The target was hemerythrin subunit 2, from Annelida.

Target sequence: MGFPIPDPYVWDPSFRIFYSIIDDEHKTLFNGIFHLGHDDSADNLAELRRCTGKHFLNEQVLMQDSQYAGYAEHVRAHDGFIHQLDNWHGDVKWAKNWLVNHIKTIDFKYKGKI

Starting binder sequence: QSEKERVREAFLAEIFAMIDREEDSEEEIVREVEELRKKFPKYYEMVLDWLKRFRLRKLQFIKDKNQ

All structures and binding outcomes here were predicted, with no experimental measurement behind them.

With leucine 12 to isoleucine and glutamate 22 to glutamine, the first candidate was expected to bind less tightly. Leu12, in the binder's first helix, had rested against the target's Asn58, while Glu22, in a loop, had no lasting contact. The candidate could not be placed reliably, leaving the cause unclear, and the starting binder remained the working design.

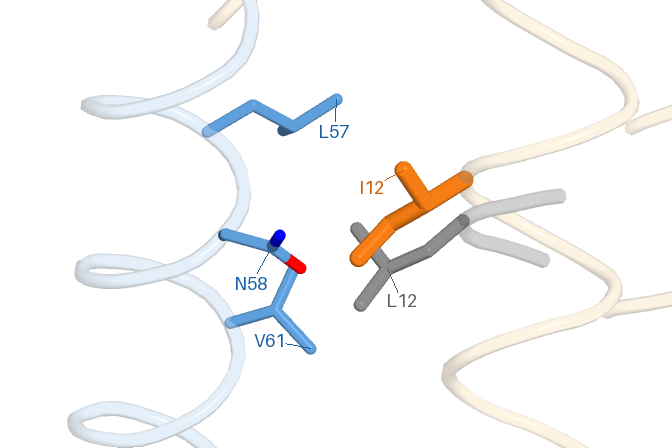
Leucine 12 to isoleucine, with the old side chain gray, the new one orange, and target residues Leu57, Asn58 and Val61 blue. In every panel, a dashed line is a polar contact in that particular model; the text follows the consensus of the predictions, so the two can differ.

The phenylalanine 16 to asparagine form was predicted to grip the target more tightly. Asn16 kept the ring's contact with the target's Lys54 and added a hydrogen bond to its Asn58, suggesting that a small amide suited this polar patch. Elsewhere, some contacts lapsed, but the binder's Phe54 reached the target's Ile82. This became the working design.

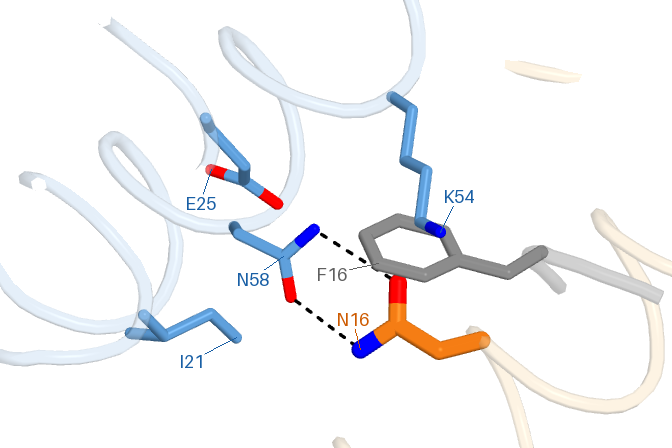
Phenylalanine 16 to asparagine, near target residues Lys54 and Asn58.

Isoleucine 15 to leucine rendered the modelled binder less sticky toward the target. Both side chains touched the target's Leu57, but the binder's Met46 and Phe54, in the third helix, lost contacts. Moving the side chain's branch point may have disturbed how the helices sat together. The substitution was dropped.

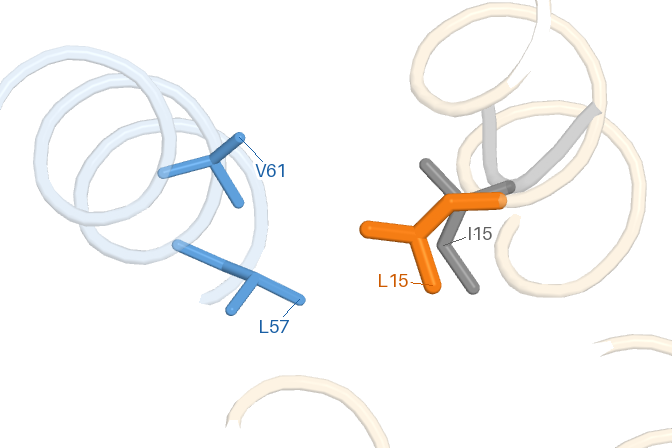
Isoleucine 15 to leucine, beside target residues Leu57 and Val61.

The candidate carrying aspartate 20 to asparagine and phenylalanine 54 to histidine was computed to associate far less readily and was discarded. Asp20 had formed a salt bridge with the target's Lys54, and Phe54 had lain against the target's Arg49, Gly53 and Ile82. No dependable binding position emerged, and either the lost charge or the more polar ring could have been responsible.

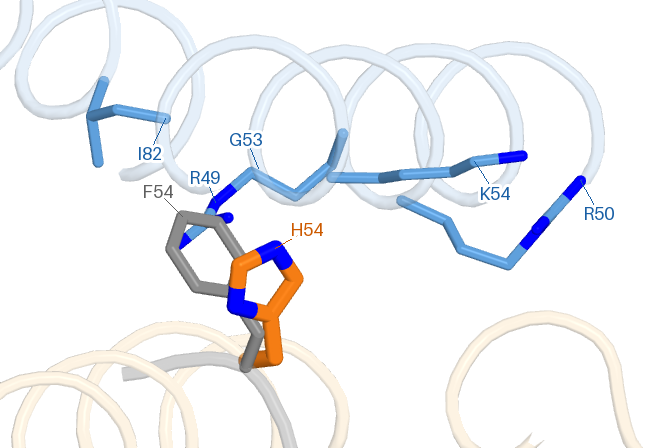
Phenylalanine 54 to histidine, among target residues Arg49, Gly53 and Ile82.

With isoleucine 15 to leucine and glutamate 22 to arginine, the binder was expected to bind less tightly. Glu22 had by now paired with the target's Arg50; Arg22 bridged to the target's Glu47 but put a positive charge beside Arg50. Since Leu15 had been unfavorable alone, the arginine could not be singled out. Neither was kept.

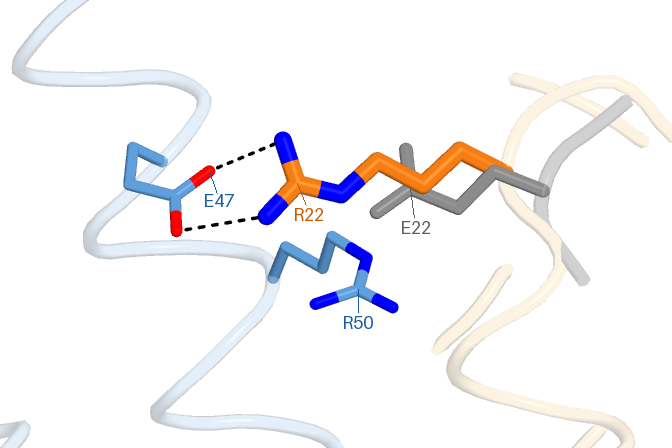
Glutamate 22 to arginine, near target residues Glu47 and Arg50.

The form with lysine 4 to arginine and valine 30 to isoleucine was predicted to grip more tightly. Arg4 preserved the lysine's hydrogen bond to the backbone of the target's Asp65 and added a salt bridge to its side chain. Position 30, in the second helix, stayed clear of the target. The bridge was the likelier explanation, though it was not tested alone, and both substitutions entered the working design.

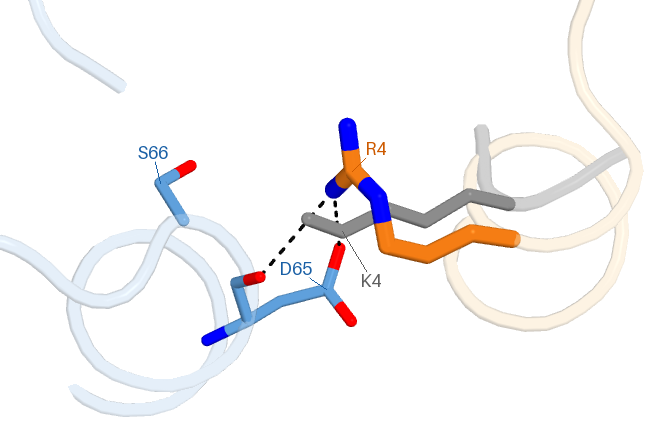
Lysine 4 to arginine, beside target residues Asp65 and Ser66.

Arginine 4 to glutamate with arginine 53 to histidine made the modelled binder far less sticky. The arginines had paired with the target's Asp65 and Asp79, respectively. An acid and a mostly neutral histidine would be poor partners for those carboxylates, although no reliable complex was obtained to show it. Both arginines stayed.

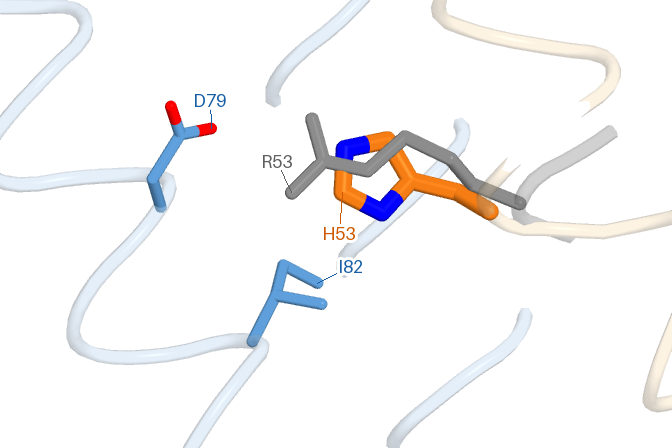
Arginine 53 to histidine, near target residues Asp79 and Ile82.

The variant with arginine 4 to aspartate and methionine 46 to glutamine was computed to associate much less readily. Asp4 gave up every link to the target's Asp65. Gln46 hydrogen-bonded to the target's Tyr71 but left its Gln60. The new bond apparently did not offset the losses, and the working design stood.

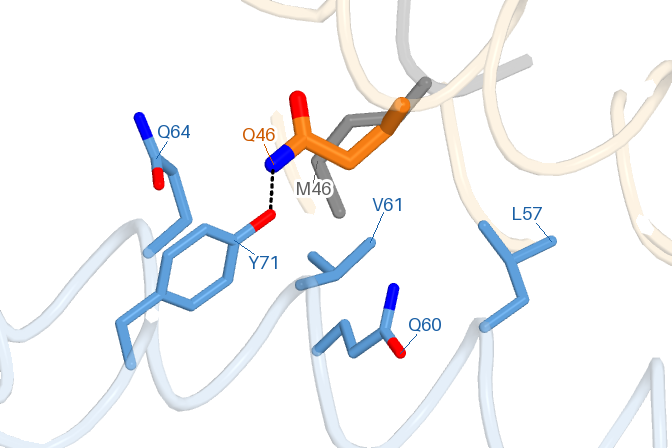
Methionine 46 to glutamine, among target residues Gln60, Val61, Gln64 and Tyr71.

With asparagine 16 to aspartate and glutamate 22 to aspartate, the binder was expected to bind far less tightly. One substitution removed the amide that had bonded to the target's Asn58, and the other shortened the acid reaching its Arg50. The candidate's placement was too uncertain to tell which mattered, and it was set aside.

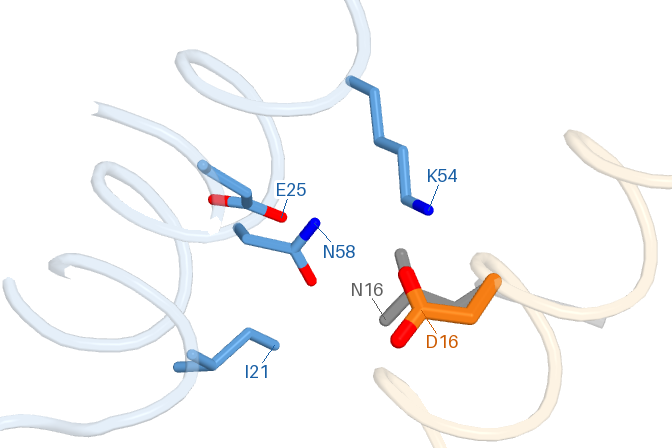
Asparagine 16 to aspartate, overlaid on the parent's pose near target residues Lys54 and Asn58.

The methionine 46 to phenylalanine form was predicted to grip about as tightly as the working design. The ring met the same target residues, Gln60, Val61 and Gln64, while the binder's Trp50 slipped off the target's Gly53. The extra bulk seemed tolerated but unrewarded, so methionine stayed.

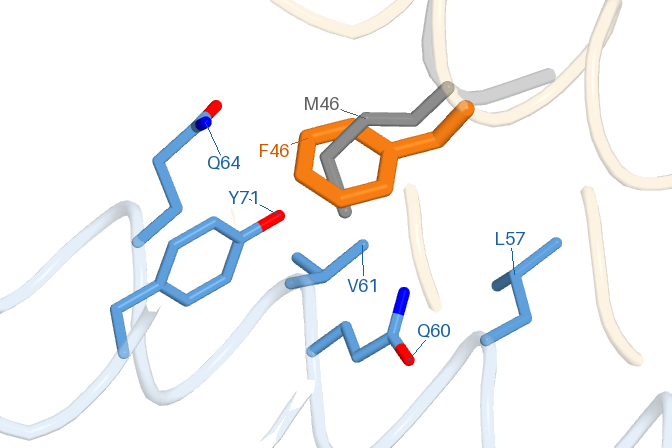
Methionine 46 to phenylalanine, among target residues Gln60, Val61 and Gln64.

Arginine 8 to alanine with phenylalanine 11 to isoleucine left the modelled binder far less sticky, and neither was adopted. Arg8 had lain along the target's Leu62 and bridged to its Asp65, while Phe11 had covered its Val61. No trustworthy arrangement was found, plausibly because a charge pair and hydrophobic cover were removed together.

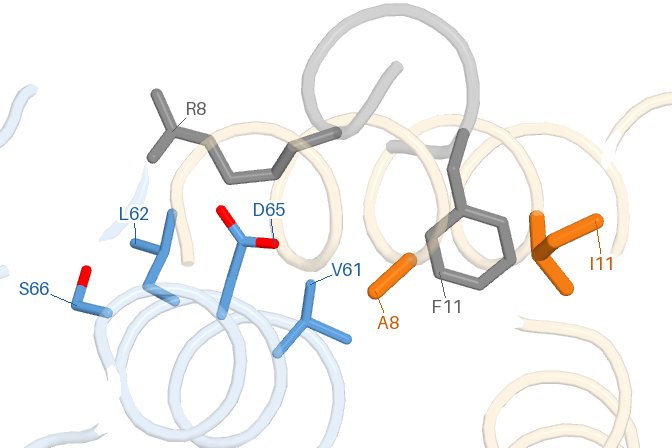
Arginine 8 to alanine and phenylalanine 11 to isoleucine, overlaid on the parent's pose near target residues Val61, Leu62 and Asp65.

The candidate with aspartate 20 to glutamate and methionine 46 to glutamine was computed to associate far less readily. Glu20 bridged to the target's Arg50 as well as its Lys54, and Gln46 added hydrogen bonds to its Gln64 and Tyr71. The binder's Arg4 lost its backbone bond and Glu22 loosened, but the contacts did not explain so large a decline. The candidate was dropped.

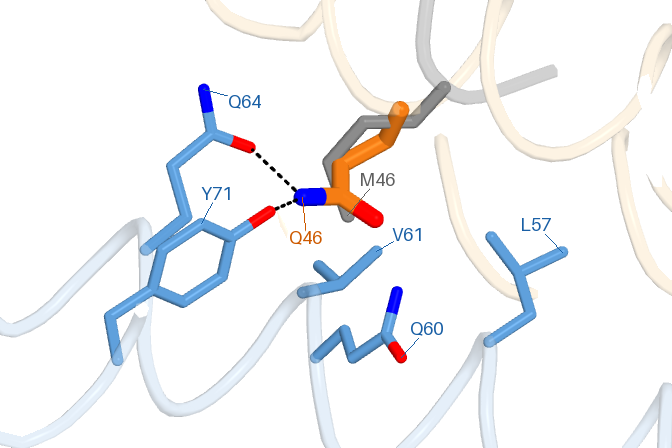
Methionine 46 to glutamine, near target residues Gln60, Gln64 and Tyr71.

With arginine 4 to alanine and arginine 57 to tyrosine, the binder was expected to bind much less tightly. Arg4 had held the target's Asp65, and Arg57 had bridged to its Asp86 despite the nearby positive Arg49. Neither replacement engaged the target, and the binder moved, suggesting that one or both charges had helped anchor it. The arginines were retained.

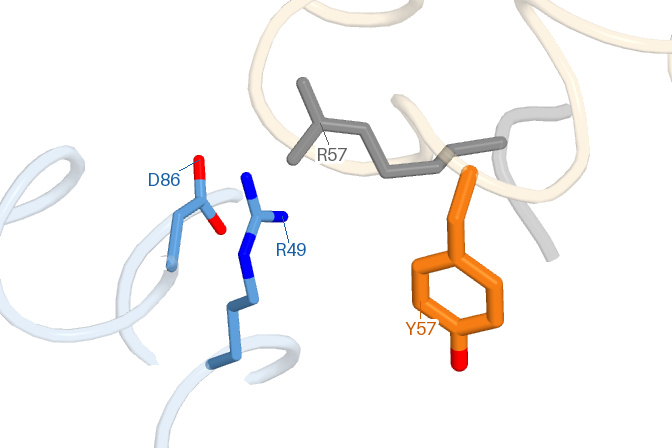
Arginine 57 to tyrosine, near target residues Arg49 and Asp86.

The form with lysine 42 to isoleucine and phenylalanine 54 to leucine was predicted to grip far less tightly. Ile42 could not replace the lysine's salt bridge to the target's Asp65, and the smaller Leu54 lost the ring's contacts with the target's Arg49, Gly53 and Ile82. The binder settled differently, and the pair was not kept.

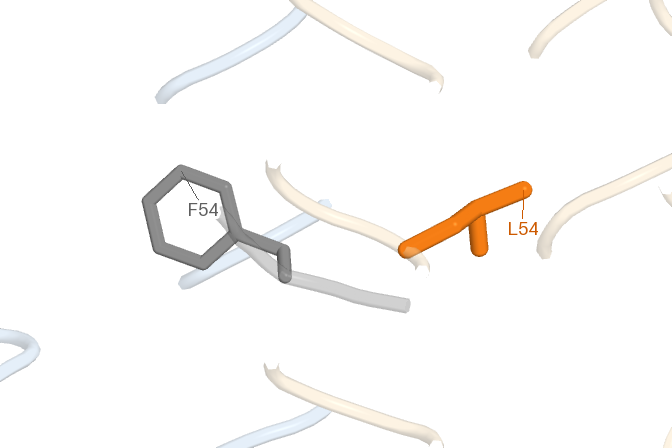
Phenylalanine 54 to leucine, with the parent overlaid on the candidate's pose and no target residue near enough to draw.

Arginine 8 to lysine with phenylalanine 11 to methionine rendered the modelled binder less sticky. Lys8 still bridged to the target's Asp65, but Met11 only grazed its Val61, and the binder's Arg4 let go of Asp65. Conserving charge and hydrophobicity was apparently not enough without the original shapes. The working design was unchanged.

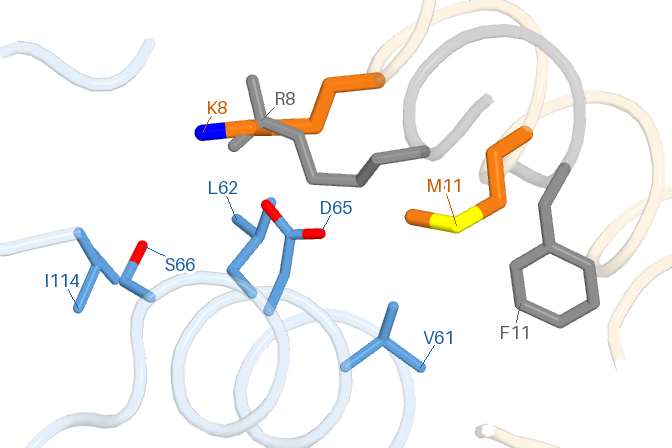
Arginine 8 to lysine and phenylalanine 11 to methionine, beside target residues Val61, Leu62 and Asp65.

The variant with methionine 46 to lysine and tryptophan 50 to lysine was computed to associate more readily. Lys46 left the target's Gln60, Val61 and Gln64 and merely brushed its Tyr71. Lys50 traded the tryptophan's contacts with the target's Gly53 and Leu57 for a salt bridge to its Asp79. The binder repositioned: its Ile19 reached Leu57, its Tyr44 reached Val61 and its Asp20 regained the target's Arg50, while its Glu22 and Lys42 lost their bridges. The gain may have come from this whole rearrangement, and both lysines joined the working design.

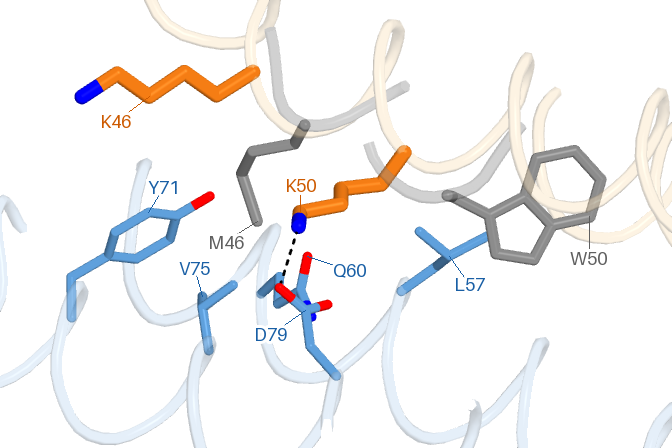
Methionine 46 to lysine and tryptophan 50 to lysine, with the parent overlaid on the candidate's pose, near target residues Leu57, Tyr71 and Asp79.

With valine 47 to phenylalanine and arginine 57 to lysine, the binder was expected to bind far less tightly. Phe47 spread beyond the target's Gln60 and Val61 to its Leu57 and Gln64. Lys57 kept the bridge to the target's Asp86 but sat near its positive Arg49. The binder's Lys50 lost its bridge to Asp79, perhaps because the ring crowded the interface. Neither substitution was kept.

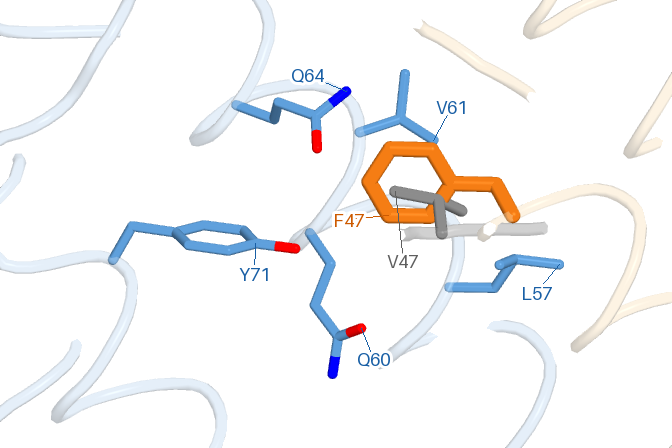
Valine 47 to phenylalanine, among target residues Leu57, Gln60, Val61 and Gln64.

The best design therefore carried Arg4, Asn16, Ile30, Lys46 and Lys50. It was predicted to bind far more tightly than the starting binder, with a confidently modelled interface.

Final binder sequence: QSERERVREAFLAEINAMIDREEDSEEEIIREVEELRKKFPKYYEKVLDKLKRFRLRKLQFIKDKNQ

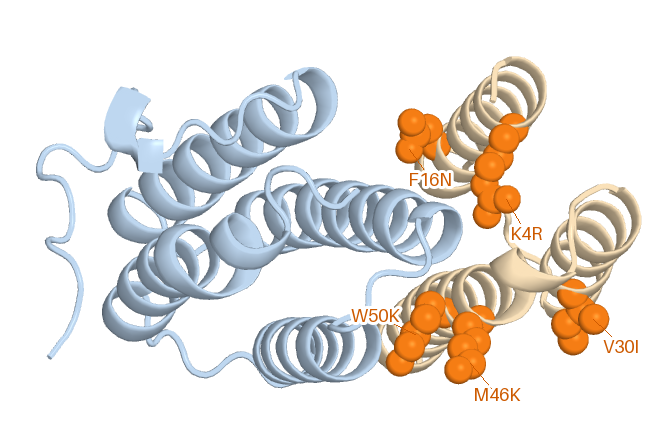
The final complex, with the target pale blue, the binder pale orange and the substituted side chains as orange spheres.

The predictions favored a hydrophobic center flanked by complementary charges, presented by the binder's first and third helices. The binder's Phe11, Leu12, Ile15, Ile19, Tyr44, Val47 and Leu51 covered the target's Leu57 and Val61, and its Phe54 lay against the target's Arg49 and Gly53. Around these, the models favored arginines at 4 and 8 for the target's Asp65, lysine at 50 for Asp79, arginine at 57 for Asp86, aspartate at 20 for Arg50 and Lys54, and a neutral amide at 16 for Asn58. Position 46 did not need to be hydrophobic, at least alongside Lys50.

The predictions disfavored leucine at 15. Less certainly, because these came in pairs, they disfavored removing or reversing the charge at 4, replacing the rings at 11 and 54, glutamine at 46 and extra bulk at 47. Added contacts were no guarantee of tighter predicted binding, especially when existing ones loosened.